# Reshaping a minibinder against a Clp protease N-terminal domain

Let's begin with a tyrosine. It sits on a loop between a proline and a leucine, beside a pair of helices, in our target: a Clp protease N-terminal domain-containing protein from Muribaculaceae.

Here is the target, possibly a single domain of that protein: TESQEAIQKAVELTRANGCQAIEPVHILKAVMSEGESLVKFIFAKTGANITTVNAAIDREIASQPKVSGGEPYLSRTSNDVLQRAIDIAKKQGDEYVTLEALLTALFEIASPASSILKDSGLTDKELKAAIEELRKGKKATDQSAEETYNSLNKYAINLNERARQGKLDPVIG

And here is our 65-residue starting binder: SPYLTEEDYKKLFSFLAENPSLTDEENVRIIEEVLDKKGIKDPAIKKIYIKIFFNFLDEYRKANQ

This is the structural model for those sequences.
């Protein structure tokens, strides 16, 4: 449902910018705004600057083709992003697509959005490690990261608790 | 992977917009039938498409009051 709200926001952004096709860059913009705590946590691990990334996203959105009227639709690439995010969530035992699964899919499926994320310094290894840390409830080594983690855990507690109840206790025990 | 093209969206939206007496349940059934015929079977993807169509229909109807 957090991912559903992000998709709804992406539709609104597409239309607000005069676009008809919902592209991965619109979805990424929605994730950046709806998942601010998640984004802060991940970008702290990489040293990437959130403001610089948002500026790159906004420039890309501004460059998208403009249309007059018409129904919004998912581009083929955006559909691939959603399919991949769903696959990731299923492999992790999640009932719903999480924002971190959506962000991972945006990183993996080639598009201007993935290029922006990679150009920010984010790597596959760092992204997966940060998400694993978030999901397993590991405490950060400083107070700032711990506050971010605690905020994000609120979002995902329902999904993660169901996964934990159906799986081996993580190495925390 | 299967997806709705721009033309698919246009045709389905036009049908739903031209039949405002259809209930929300009837609209969902029609959308799901089209998605099934296109090979889009995953319930999570179906929910996303349904949300997009309903959002656009709501905005269309507000603009045409």

Every structure, gain, loss and tie here is estimated by computation, not measured. That tyrosine is target Y73, and we compare each step with the baseline, the best design so far.

## E6N

Binder E6, in helix 1, lies against target Y73. With asparagine there, the modelled interface deteriorates sharply. No reliable pose emerges, perhaps because the shorter side chain covers the ring poorly.

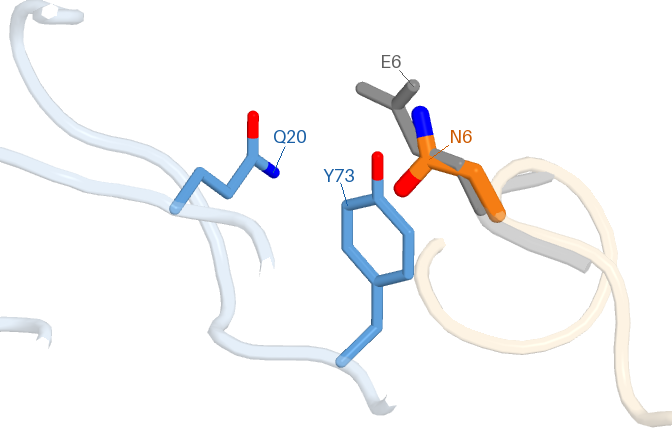
E6N near target Q20 and Y73, with the old side chain gray, the new one orange and target residues blue. Here and below, any dashes link polar atoms that lie close in one sampled model; the description keeps to bonds found in a majority of the models.

## S14G and I52N

Binder S14 has no lasting target contact, while I52, in helix 3, rests on target L74. Together these mutations are expected to hurt badly, and the placement becomes uncertain. Glycine may loosen helix 1, or asparagine may spoil a hydrophobic contact.

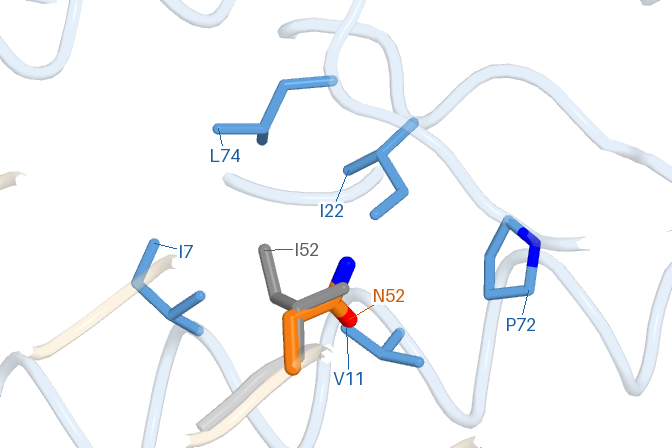
I52N among target I7, V11 and L74.

## Y9E and F56L

Binder Y9 meets target Y73 and hydrogen-bonds to the L74 backbone; binder F56 covers target R15 and G70 through P72. The calculation strongly disfavors this pair. It yields no trustworthy pose, and losing either ring could be responsible.

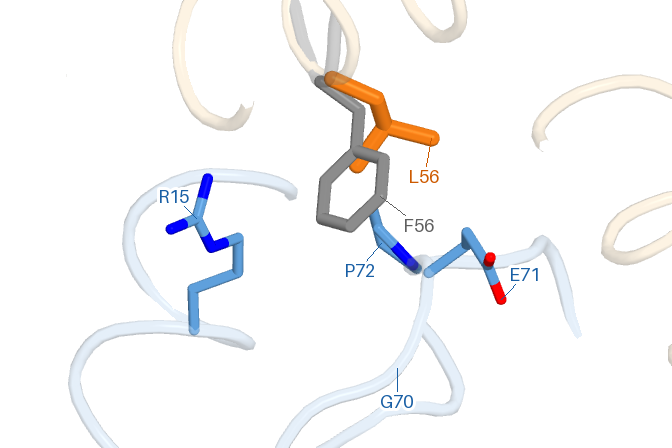
F56L beside target R15, G70, E71 and P72.

## E59G

Binder E59, late in helix 3, only grazes target R15. Glycine leaves predicted binding about the same. It makes no lasting contact, and as the binder shifts, its Y9 gains target L74 while its F56 leaves R15. The glutamate seems dispensable, and the baseline stays.

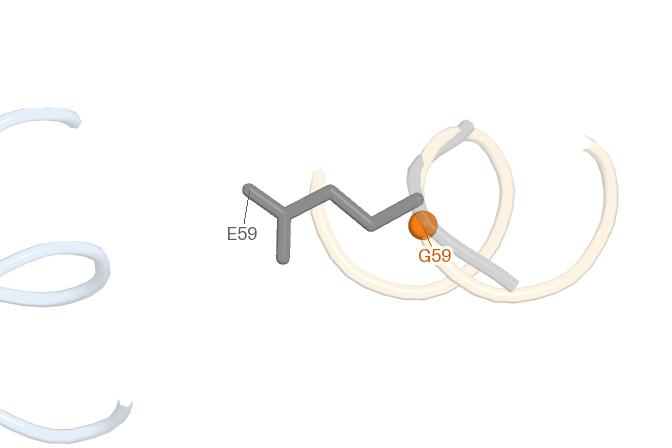
E59G, with no target residue near enough to draw.

## I52K and E59D

We return to the binder residues that rest on target L74 and brush R15. This variant is predicted to bind far more weakly, with no dependable pose. A charge against leucine is the likelier culprit, though the mutations aren't separated.

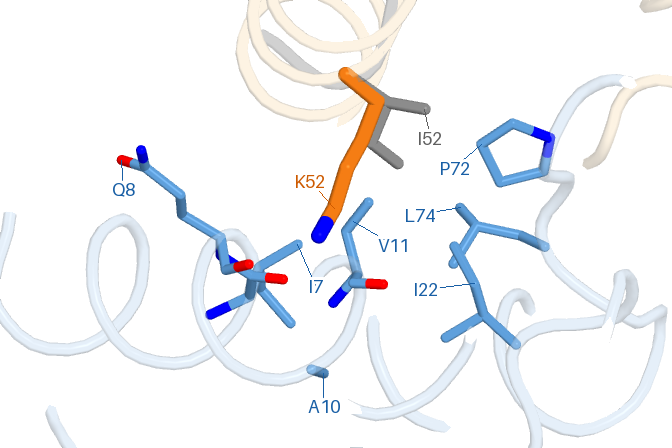
I52K among target I7, V11, I22 and L74.

## E6K

Now binder E6, against target Y73, becomes lysine. The modelled interface improves, and this becomes our baseline. Lysine keeps that contact, and a shifted pose brings binder Y9 onto target L74. Like glutamate, lysine is longer than asparagine, and its positive charge may suit the ring better.

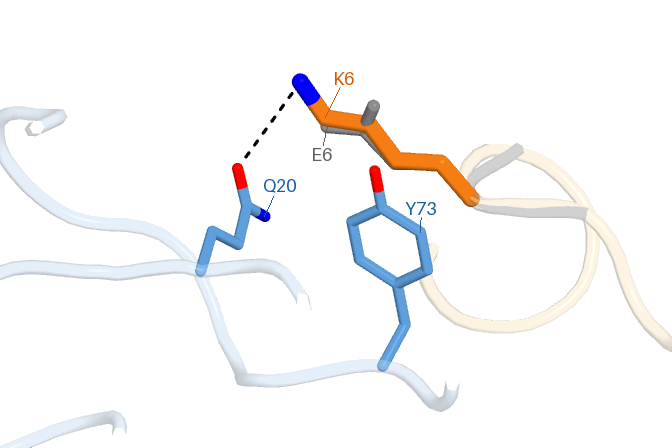
E6K beside target Q20 and Y73.

## L4I and K51E

Binder L4, in the opening loop, skims target L74; K51, in helix 3, contacts target Q4 and Q8. The combination is predicted to bind worse. In a shifted pose, I4 still skims L74, while E51 leaves Q4, hydrogen-bonds to Q8 and reaches target Y155. Losing the positive charge may matter.

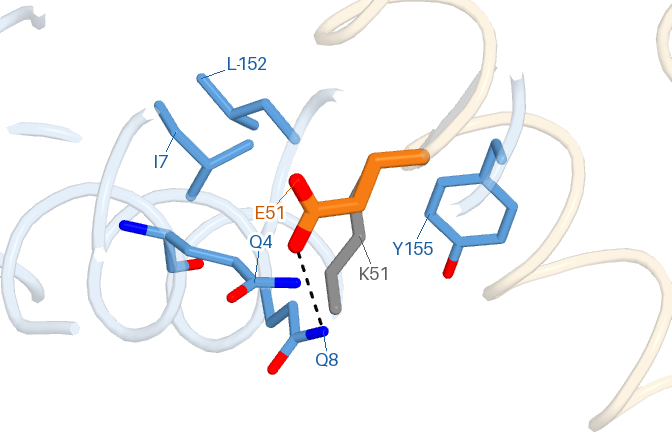
K51E near target Q4, Q8 and Y155.

## Y9H and V28A

Binder Y9 touches target Y73 and L74, including its backbone; V28, in helix 2, has no steady target partner. The calculation favors the pair, so we keep both. Histidine holds only Y73, A28 stays off the interface, and binder F56 slides from target V11 toward G70. The contacts don't explain this gain or say which mutation earns it.

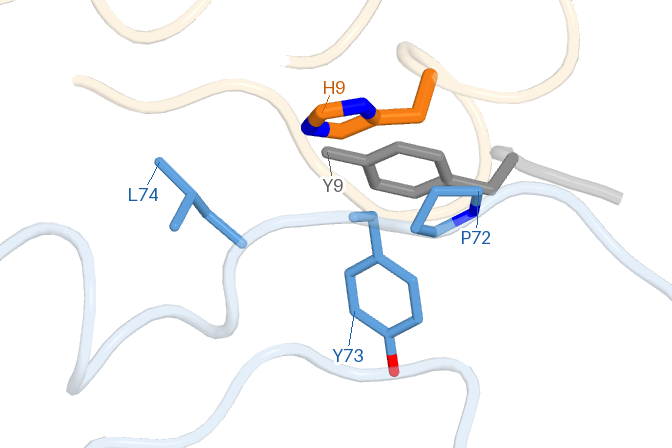
Y9H beside target P72, Y73 and L74.

## F13M

Binder F13, in helix 1, leans on target E71. Methionine is expected to hurt considerably. It still reaches E71, but the pose moves, and binder F56 trades target R15 and G70 for V11 and I22. A rigid ring may brace this arrangement better.

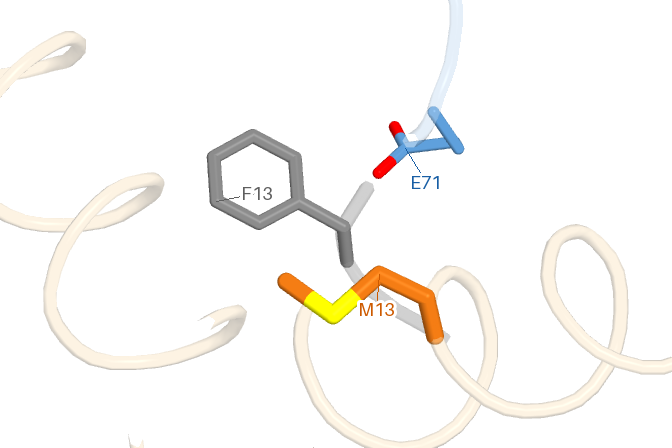
F13M against target E71.

## K51Q

Binder K51, against target Q4, now changes alone, to glutamine. The variant is predicted to bind more weakly. Glutamine hydrogen-bonds to the Q4 backbone, but that apparently doesn't replace lysine's length or charge.

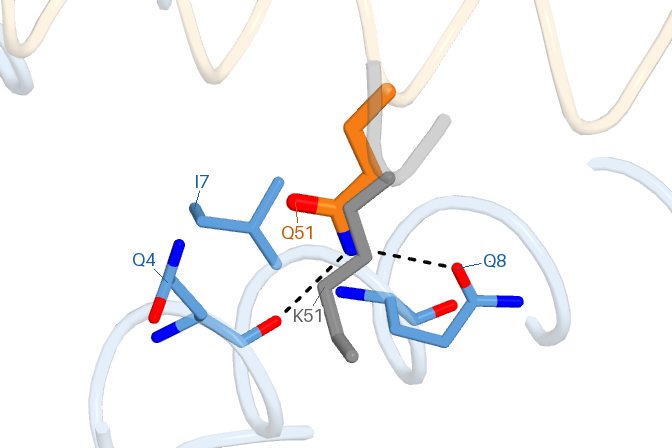
K51Q near target Q4, I7 and Q8.

## F13V

Next, valine replaces the binder ring on target E71. The modelled interface deteriorates severely, leaving no credible pose. Valine is short and poorly suited to helices, and like methionine it lacks a flat aromatic face.

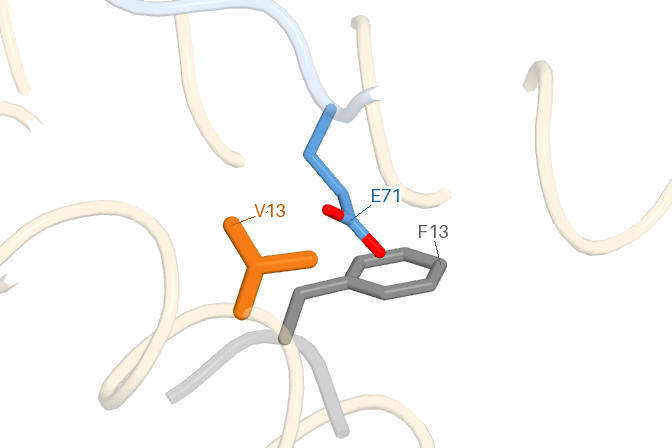
F13V near target E71.

## P2G

Binder P2, in the opening loop, makes a backbone hydrogen bond with target N79. Glycine is heavily disfavored by the calculation. It only grazes N79, and the pose shifts. Proline's stiffness probably holds the backbone ready for that bond.

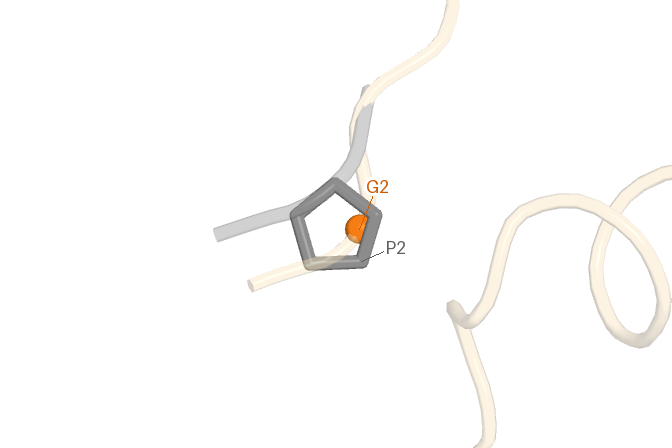
P2G, with no target residue within drawing range.

## L12R and F13M

In binder helix 1, L12 touches target I172 and F13 touches target E71. Changing both is predicted to make binding far worse, and no convincing pose remains. Methionine alone was already costly, so arginine's share is unclear.

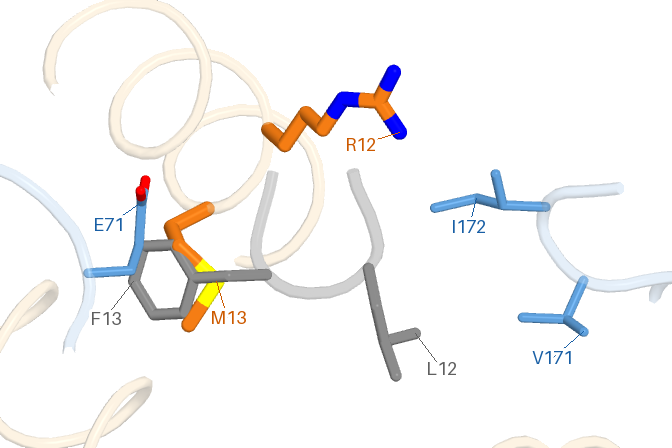
L12R and F13M near target E71, V171 and I172.

## I48L and F56K

Binder I48 sits on target L82, while F56 spans target R15 and G70 through P72. This pair is expected to hurt greatly. L48 keeps L82 and adds target Q4. K56 hydrogen-bonds to the P72 backbone but loses R15 and G70, and binder E59 loses a salt bridge to R15. Lysine may be too narrow to replace the ring.

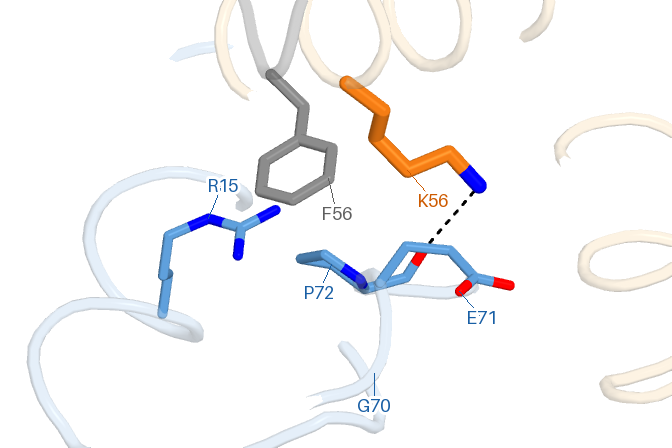
F56K beside target R15, G70, E71 and P72.

## Y49E and I52V

Binder Y49 covers target L74 and hydrogen-bonds to N79; binder I52 contacts target I22 and L74. Much weaker binding is predicted for this variant, whose placement is unresolved. Both mutations remove hydrophobic bulk around L74, a plausible cause.

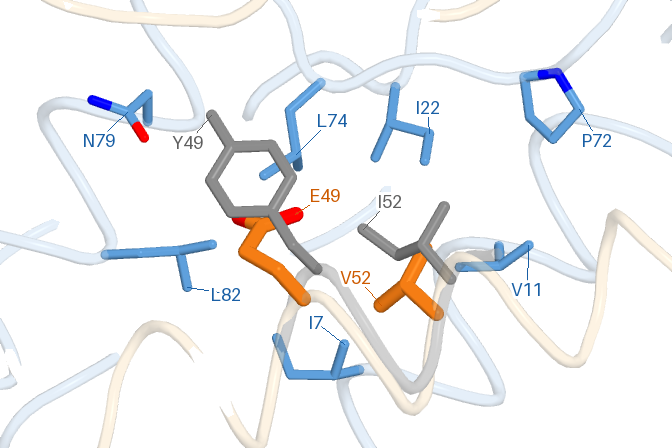
Y49E and I52V around target I22, L74 and N79.

## I45L and E59R

In binder helix 3, I45 meets target L82, Q83 and I86, and E59 forms a salt bridge with target R15. Here the modelled interface improves greatly, and both mutations join the baseline. L45 keeps Q83 and I86, while R59 lies against R15 despite their like charges. The binder shifts, its D42 hydrogen-bonding to target Q83 and its I52 reaching target I7. That reseating may explain the gain, but neither mutation gets sole credit.

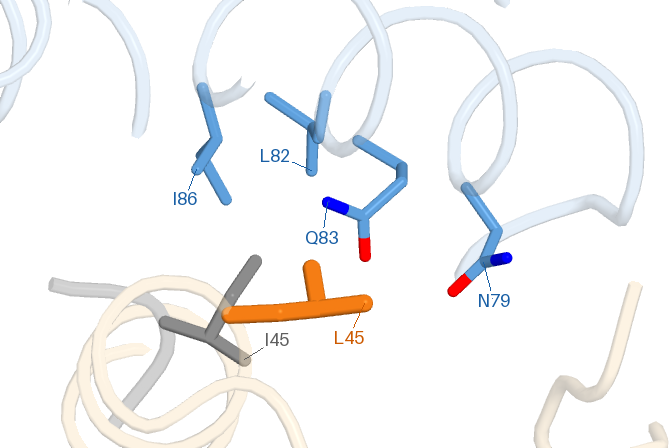
I45L among target N79, L82, Q83 and I86.

## K47R and K51R

Binder K47 has no regular partner; K51 touches target Q4 and makes a backbone hydrogen bond with Q8. With both as arginine, predicted binding hardly changes, so the baseline stands. R47 brushes target Y96 and N160, apparently adding little, and R51 keeps only Q4.

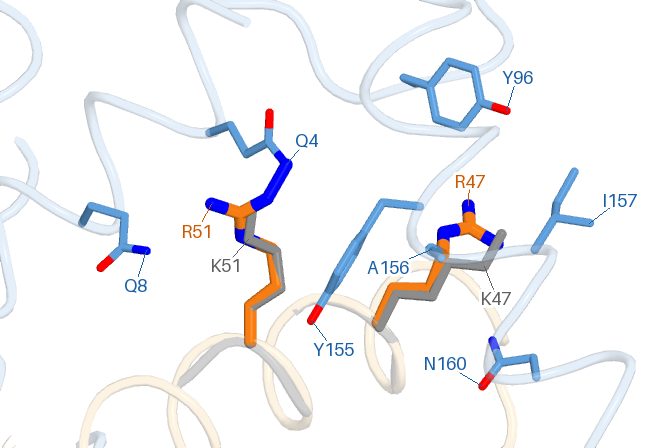
K47R and K51R near target Q4, Q8, Y96 and N160.

## K51R

Now binder K51, at target Q4 and Q8, becomes arginine alone. The calculation is essentially indifferent, and we keep lysine. Arginine holds Q4 without the Q8 bond, suggesting that either long, positive side chain serves.

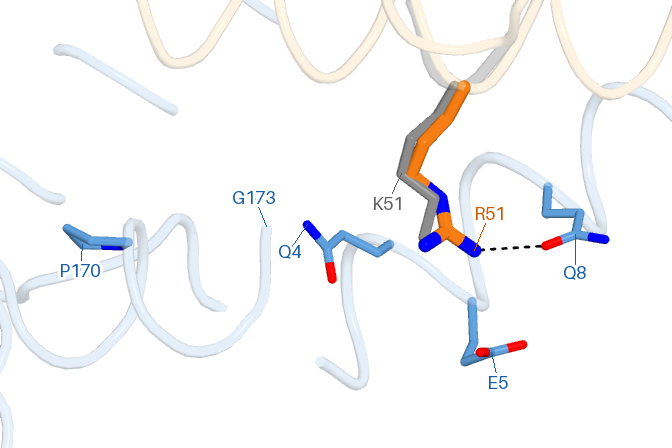
K51R near target Q4, E5 and Q8.

## What this target wants

The best design carries E6K, Y9H, V28A, I45L and E59R, and is predicted to bind far better than the start: SPYLTKEDHKKLFSFLAENPSLTDEENARIIEEVLDKKGIKDPALKKIYIKIFFNFLDRYRKANQ

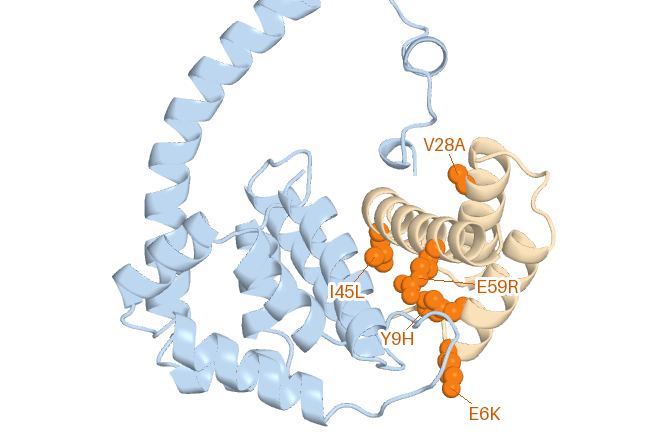
The final complex, target pale blue and binder pale orange, with side chains that differ from the start as orange spheres.

Along the target loop from E71 to L74, the predictions favor a long side chain at binder position 6, preferably lysine, and rings at 9 and 13. In the final model, binder H9 meets target Y73 and regains L74 and its backbone. Binder P2 is preferred for the backbone bond to target N79.

Binder helix 3 supplies the hydrophobic face: L45 on target I86, I48 on I7 and L82, Y49 and I52 on L74, and F56 on V11 and P72. At its edge, the predictions favor lysine or arginine at binder position 51, and accept R59 against target R15 alongside L45. The evidence for 9, 45, 48, 49, 52 and 56 comes only from paired mutations.

The predictions argue against asparagine at binder position 6, glycine at 2, glutamine at 51 and losing the ring at 13. More tentatively, they favor keeping polar and charged side chains out of 52 and keeping the rings at 49 and 56.